# Reshaping a minibinder against a gammaproteobacterial cytoplasmic protein

We begin with a helical minibinder of 66 residues, resting three of its helices against its target, a cytoplasmic protein from Gammaproteobacteria.

Target sequence: MLKKQETKNEKKDGWPDYFPSDLELPPKDAVDATGTLYRLVRSLPPTEECFWSTHQEQPTRHEKCNTLEKKEAVYGTSMWASKDLLLEAMESLPEALKQRKLACGVVNASMGKMRKTLEEGHITLWLKKSSQIHINFSEAK

Starting binder: NFLKKSIKFIFIMNDEELQAYVNENVDDKEEFEAAAKEAVKKGLLSEEDKDDAEYLIGGYLEAKEQ

Folding the sequences together gives this model.
């Protein structure tokens, strides 16, 4: 009787179903989510929808990306590791959106993987579908 | 318009934010292309990111004109 060994490197299910099969997501260089992150949210306490990826908000956004890095980021959630850098970035936001609220929370490996992206202090976080990340976020002081 | 600073933040804006940004700050494609070209000269964008930025903003300019 042949003993069948399950692949120990088989990726665990739990990533969103909308991750395309032609990209490796999360990217190989993403690390386990860790630390305190900041995000502008529509409401406090935040809802799950406050942490939707760019893809969830705009399913066709990947079609407007020419580089692998931009395509990968579309399926993650934009976060900041520095409150001050996020507030500086807010200065570029349209006036109509400055009602957004600043939320802060601790993330961990059970929620997904992250990578520094775009510029200093910016993080792309690829969330597992059952992360419930919003529960860990509250108003930043 | 004030595309001179932080032009690459458009890559982290979601759909609603991008449409509002374009509605408030971008009058036409030529204006944006000039700003993106200047950002490349200043080392704030790569040529590749410039192409991505122009393609991305173009979609929201079309929506603004409807």
């Amino acid at each position: 009787m042949l003993k069948k060994q399950e692949t120990k490197n088989e990726k665990k299910d739990g990533w969103p179903d909308y991750f395309p099969s032609d990209l490796e997501l999360p990217p190989k260089d993403a690390v386990d989510a860790t630390g305190t992150l900041y995000r502008l949210v529509r409401s406090l306490p935040p809802t799950e929808e406050c942490f939707w990826s760019t893809h969830q908000e705009q399913p066709t956004r990947h079609e407007k990306c020419n580089t692998l890095e931009k395509k990968e980021a579309v399926y993650g959630t934009s976060m900041w590791a520095s409150k001050d850098l996020l507030l500086e970035a807010m200065e570029s936001l349209p006036e109509a959106l400055k009602q957004r609220k600043l939320a802060c929370g601790v993330v961990n490996a059970s929620m997904g993987k992250m990578r520094k992206t775009l510029e200093e202090g910016h993080i792309t976080l690829w969330l597992k579908k059952s992360s419930q990340i919003h529960i860990n976020f509250s108003e930043a002081k | 318009n004030f595309l001179k600073k932080s032009i690459k933040f458009i890559f982290i804006m979601n759909d609603e934010e991008l449409q509002a940004y374009v509605n408030e700050n971008v009058d036409d494609k030529e204006e944006f292309e000039a700003a993106a070209k200047e950002a490349v000269k200043k080392g704030l964008l790569s040529e590749e990111d410039k192409d991505d930025a122009e393609y991305l903003i173009g979609g929201y300019l079309e929506a603004k004109e409807q």

On the binder's first helix, Phe9, Phe11 and Ile12 meet a largely hydrophobic patch around target Trp80 and Leu118. Helix 2 lies across target Pro94 and offers acidic side chains to target Arg42 and Arg100. Helix 4 follows the target from Lys64 to Lys70.

All the structures and binding outcomes here are computed, and none has been measured. We compare each variant with the parent sequence, meaning the best design so far. Swaps always name binder positions.

## 1. E48L+D52P

Swap in E48L+D52P and the binder ends up with weaker predicted binding. In the parent, Glu48 rests against target Thr67, and Asp52 hydrogen-bonds to target Asn66. The variant cannot be placed reliably. Proline may disrupt helix 4, but we cannot separate the two swaps.

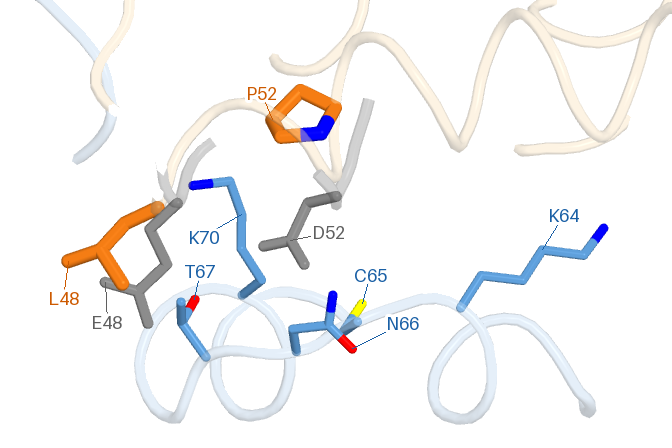
D52P and E48L, laid onto the parent's pose near target Asn66 and Thr67, with old side chains gray, new ones orange and target residues blue. Here and below, any dashes link polar atoms that lie close in one sampled model; the description keeps to bonds found in a majority of the models.

## 2. D15L+G59A

The predicted consequence of D15L+G59A is weakened binding. Leucine cannot replace the hydrogen bond from Asp15 to target Gln58, while Gly59 only grazes target Lys64. Losing that bond may matter, though there is no dependable pose to check.

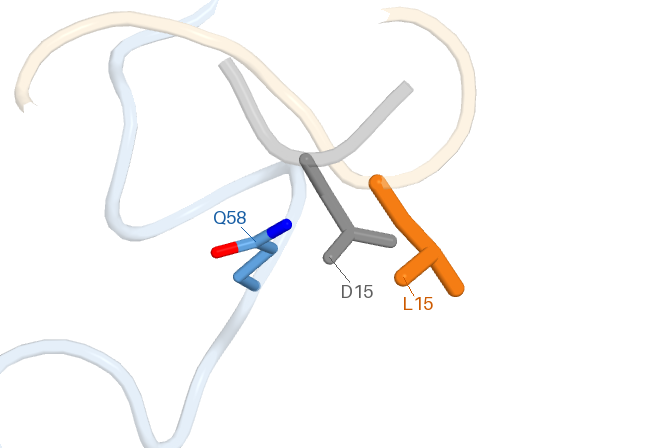
D15L beside target Gln58.

## 3. F9Y

If F9Y goes ahead, the parent sequence is expected to be far outperformed. Tyrosine keeps the ring's packing against target Trp80, Ala89, Ser92 and Glu119, reaches target Leu118, and adds a hydrogen bond to Glu119. Its hydroxyl seems to suit a hydrophobic site with a polar rim. Elsewhere, the binder gains packing at target Ser92 and Pro94 and gives up salt bridges from its own Lys5 and Glu16. We carry F9Y forward.

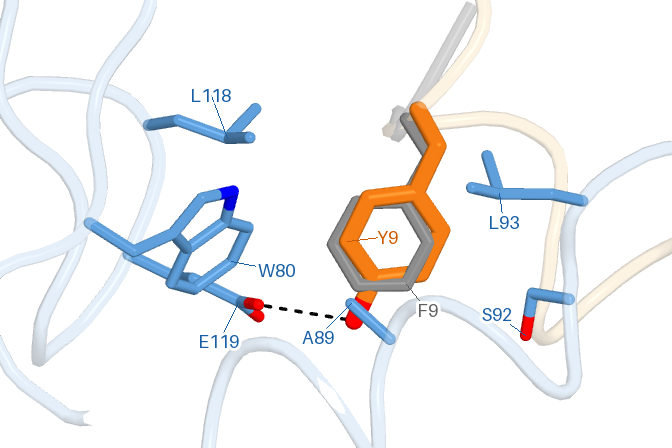
F9Y among target Trp80, Ala89, Ser92, Leu118 and Glu119.

## 4. E17D

Where E17D is made, the binder's predicted affinity slips. Aspartate is one carbon shorter than glutamate, yet both touch target Leu97 and pair with target Arg100. The contacts do not explain this loss.

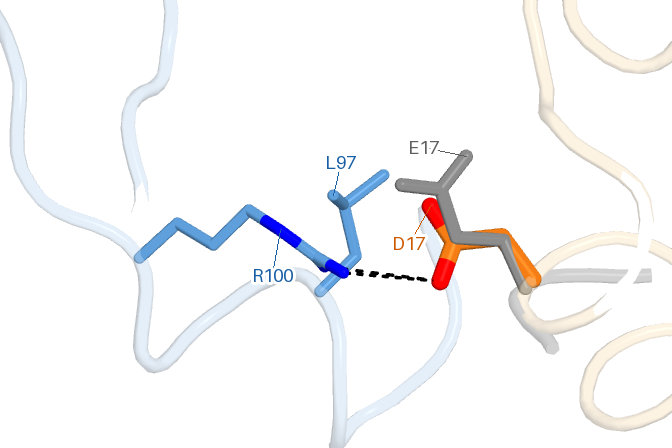
E17D beside target Leu97 and Arg100.

## 5. E17F+D52N

Next comes E17F+D52N, and modelled binding worsens sharply. Both swaps remove a negative charge. Phenylalanine cannot form the salt bridge to target Arg100, although asparagine could in principle still hydrogen-bond to target Asn66. With no trustworthy pose, the cause stays open.

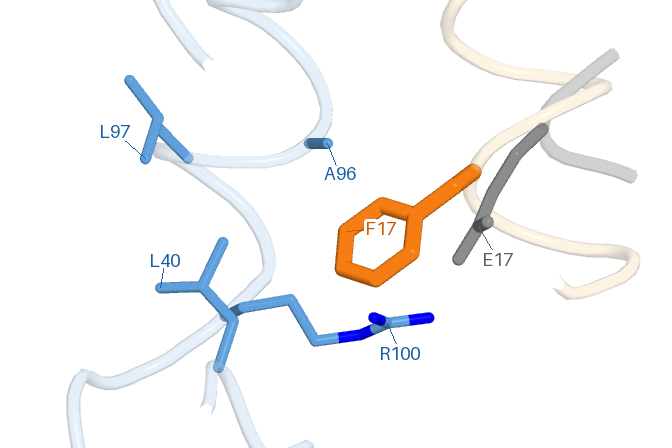
E17F near target Ala96, Leu97 and Arg100.

## 6. E16K+D49P

Swap in E16K+D49P and we expect a weaker binder. Glu16's faint contact with target Arg42 goes, as does Asp49's salt bridge to target Lys70. Neither replacement finds a steady partner, and the binder shifts, its Lys8 leaving target Glu119 for target Trp80 and Ala89. Charge reversal and a proline within a helix are both plausible causes.

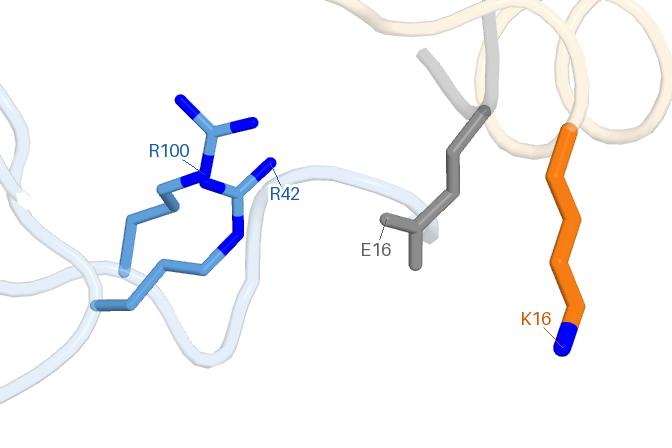
E16K near target Arg42 and Arg100.

## 7. E17D+E48D+D51E+D52M

The computed consequence of E17D+E48D+D51E+D52M is strengthened binding. Where Asp52 engages only target Asn66, Met52 lies along target Lys64, Cys65, Asn66 and Lys70. Lysines have long hydrocarbon stems, which may suit a flexible, nonpolar neighbor.

Asp48 stays against target Thr67 and adds a backbone hydrogen bond to target Asn66, while position 51 remains peripheral. Asp17 keeps its bridge to target Arg100 but leaves target Leu97. All four swaps go forward, including E17D, which is unfavorable alone, and no single one can claim the gain.

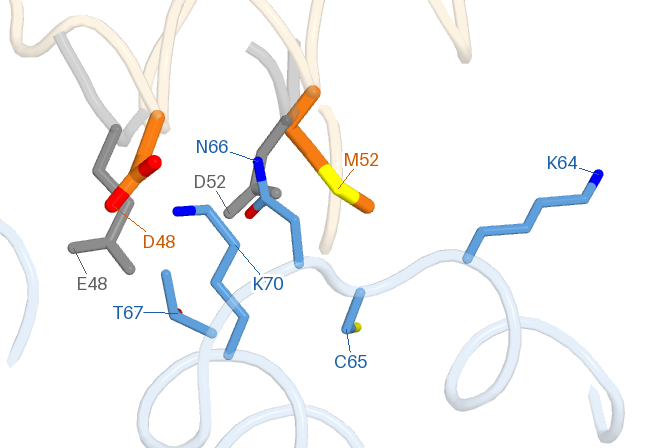
D52M and E48D beside target Lys64, Cys65, Asn66, Thr67 and Lys70.

## 8. E16L+D49Y

If E16L+D49Y goes ahead, the parent sequence is predicted to be much the better binder. In the parent, Glu16 pairs with target Arg42 and Asp49 with target Lys70. Neutral replacements can make neither salt bridge, which may be why no convincing pose emerges.

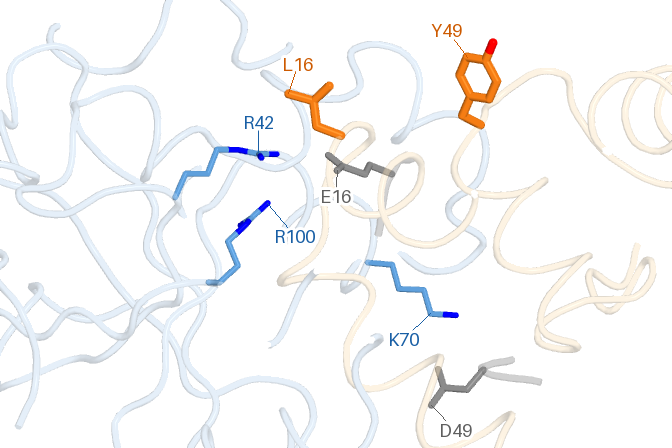
E16L and D49Y with target Arg42, Lys70 and Arg100.

## 9. K5H+I12Y

Where K5H+I12Y is made, modelled affinity falls steeply. His5 loses the lysine's salt bridge to target Glu88. Tyr12 trades a backbone hydrogen bond to target Thr54 for one to target Ser78, and presses against target Ala73, Thr117, Leu118 and His122. Meanwhile, binder Phe11 loses its hold on target Ala73, Val74 and Leu118. The new ring may be gaining its contacts at its neighbor's expense.

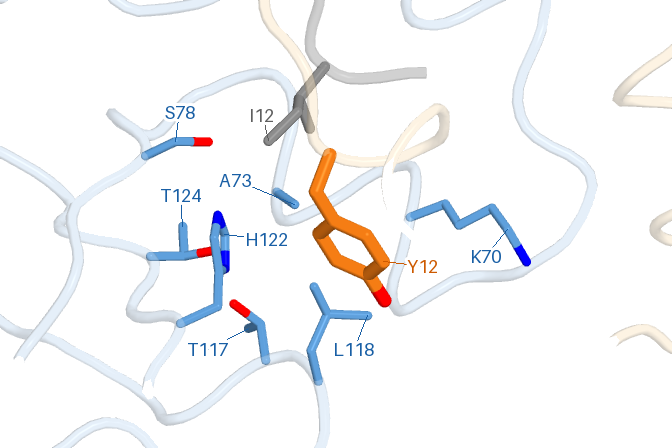
I12Y among target Ala73, Ser78, Thr117, Leu118 and His122.

## 10. D28S

We turn to D28S, and predicted binding holds about level. Neither side chain has a lasting contact with the target from this loop position, which probably explains the tolerance. The parent keeps Asp28.

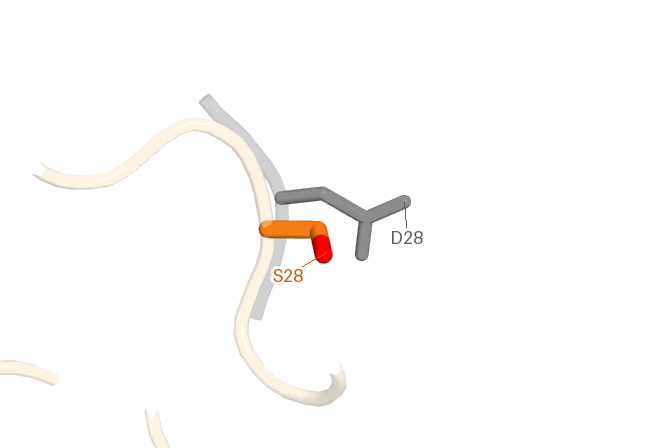
D28S, with no target residue close enough to draw.

## 11. N14S

Swap in N14S and the binder comes out weaker in the prediction. From the loop between helices 1 and 2, Asn14 hydrogen-bonds to target Glu57 and nestles against it and Gln58. Serine only brushes them, so it appears too short for the job.

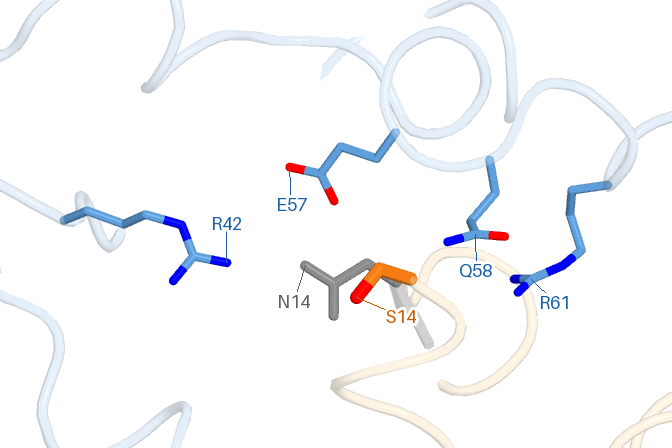
N14S near target Glu57, Gln58 and Arg61.

## 12. F11I

The predicted consequence of F11I is greatly weakened binding. Phe11 fits against target Lys70, Ala73, Val74 and Leu118, while its backbone hydrogen-bonds to target Arg61. With isoleucine, no reliable pose is found. Hydrophobicity alone seems insufficient: a smaller, branched side chain probably cannot fill the space of a flat ring.

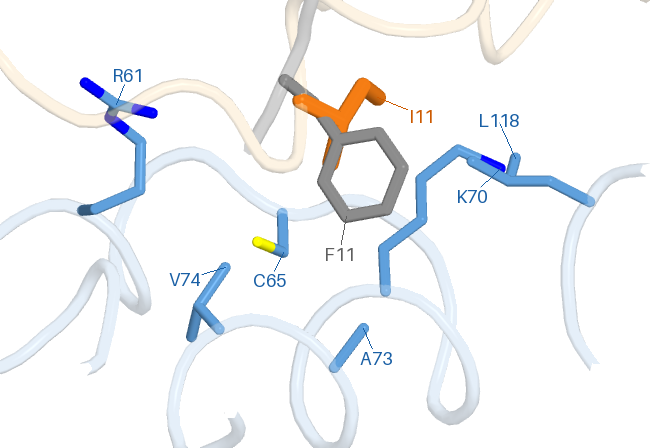
F11I among target Arg61, Lys70, Ala73, Val74 and Leu118.

## 13. K8E+F11I+Y21A+N25V

If K8E+F11I+Y21A+N25V goes ahead, we expect the parent sequence to bind far better. F11I is damaging even alone. Here, in addition, Lys8's bridge to target Glu119 gives way to like charges, and Tyr21 and Asn25, both against target Ser92, are replaced. The variant's placement is uncertain, and so is the cost of these extra swaps.

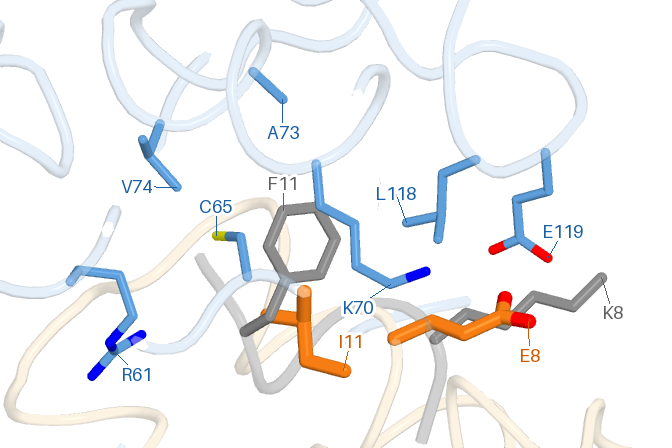
F11I and K8E with target Ala73, Val74, Leu118 and Glu119.

## 14. M52E

Where M52E is made, computed affinity drops a long way. Glutamate still touches target Cys65 and Asn66, even hydrogen-bonding to the latter's backbone, but loses the packing against target Lys64 and Lys70. The binder moves, and its Phe11 loses the backbone bond to target Arg61. Despite the nearby lysines, this spot seems to prefer nonpolar packing to a negative charge.

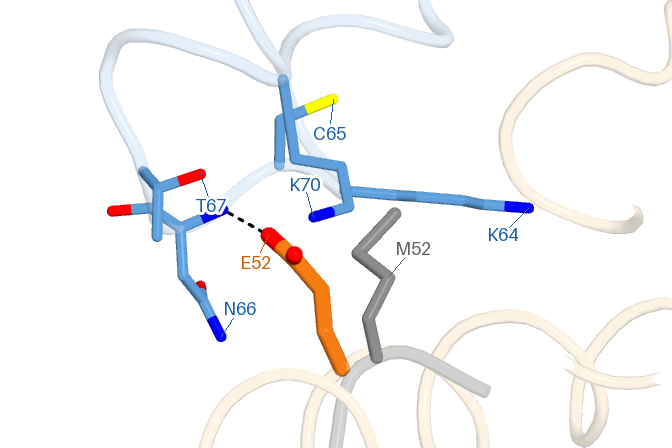
M52E beside target Lys64, Cys65, Asn66 and Lys70.

## 15. L18I+N25F

Now consider L18I+N25F: predicted binding improves. On helix 2, position 25 exchanges its packing and hydrogen bond at target Ser92 for contact with target Leu93 and Pro94. Aromatic rings often sit well against proline, and position 18 only skims target Arg61 before and after. Phe25 is therefore the likelier contributor, though it is not tested alone. Binder Ser6 also engages target Ser92 more closely. We keep both swaps.

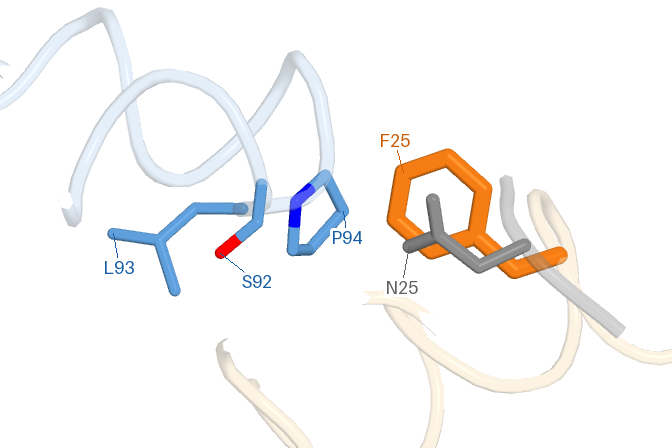
N25F beside target Ser92, Leu93 and Pro94.

## 16. S6K+F11D+E16W+M52I

Swap in S6K+F11D+E16W+M52I and the binder is predicted to be far weaker, with no credible pose. Aspartate puts a charge where Phe11 meets target Ala73, Val74 and Leu118, a likely penalty. But the variant also replaces Ser6, which hydrogen-bonds to target Ser92, the well-packed Met52, and Glu16 near target Arg42, so the blame may be shared.

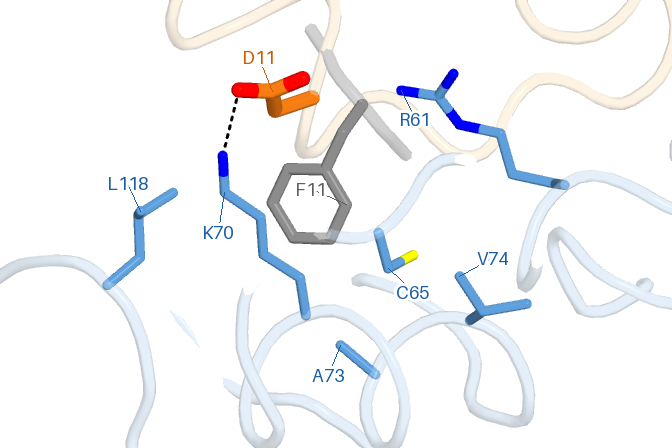
F11D among target Lys70, Ala73, Val74 and Leu118.

## 17. K5T+E24W+M52Y+L56D

The modelled consequence of K5T+E24W+M52Y+L56D is severely weakened binding. In the parent, Lys5 pairs with target Glu88, and Glu24 lies on target Pro94 while hydrogen-bonding to the backbone of target Glu95. Both are replaced, flexible Met52 becomes a bulky ring, and Leu56, on the fringe of target Arg61 and Lys64, becomes an acid. The variant cannot be positioned with confidence, and we cannot single out a cause.

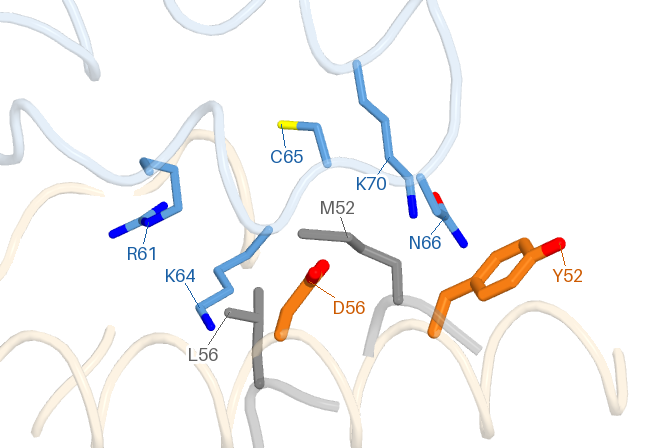
M52Y and L56D near target Arg61, Lys64, Asn66 and Lys70.

## What this target wants from a binder

The best design is variant 15, which carries F9Y+E17D+L18I+N25F+E48D+D51E+D52M. It has a confidently modelled interface and is predicted to bind far better than the starting design.

Final binder: NFLKKSIKYIFIMNDEDIQAYVNEFVDDKEEFEAAAKEAVKKGLLSEDDKEMAEYLIGGYLEAKEQ

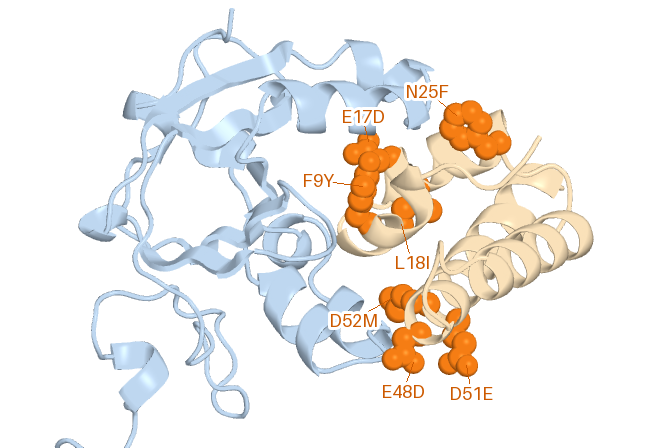
The whole final complex, with the target pale blue, the binder pale orange and side chains that differ from the start as orange spheres.

The predictions favor two aromatic anchors on the binder's first helix: tyrosine at 9, between target Trp80 and Glu119, and phenylalanine at 11, against target Ala73, Val74 and Leu118. They also favor asparagine at 14, reaching target Glu57, and methionine at 52, along target Lys64 and Lys70. Single swaps support each of these choices. Phenylalanine at 25, over target Pro94, is supported only as part of a pair.

Around these anchors, the preferred design matches charges: binder Lys5 and Lys8 meet target Glu88 and Glu119, while binder Asp15, Asp17 and Asp49 meet target Arg61, Arg100 and Lys70.

The predictions argue against losing the ring at binder position 11, shortening 14, or exchanging the methionine at 52 for glutamate. More tentatively, since those swaps come in groups, they discourage crowding Phe11 with a large neighbor, putting proline in helix 4, and stripping away the surrounding salt bridges.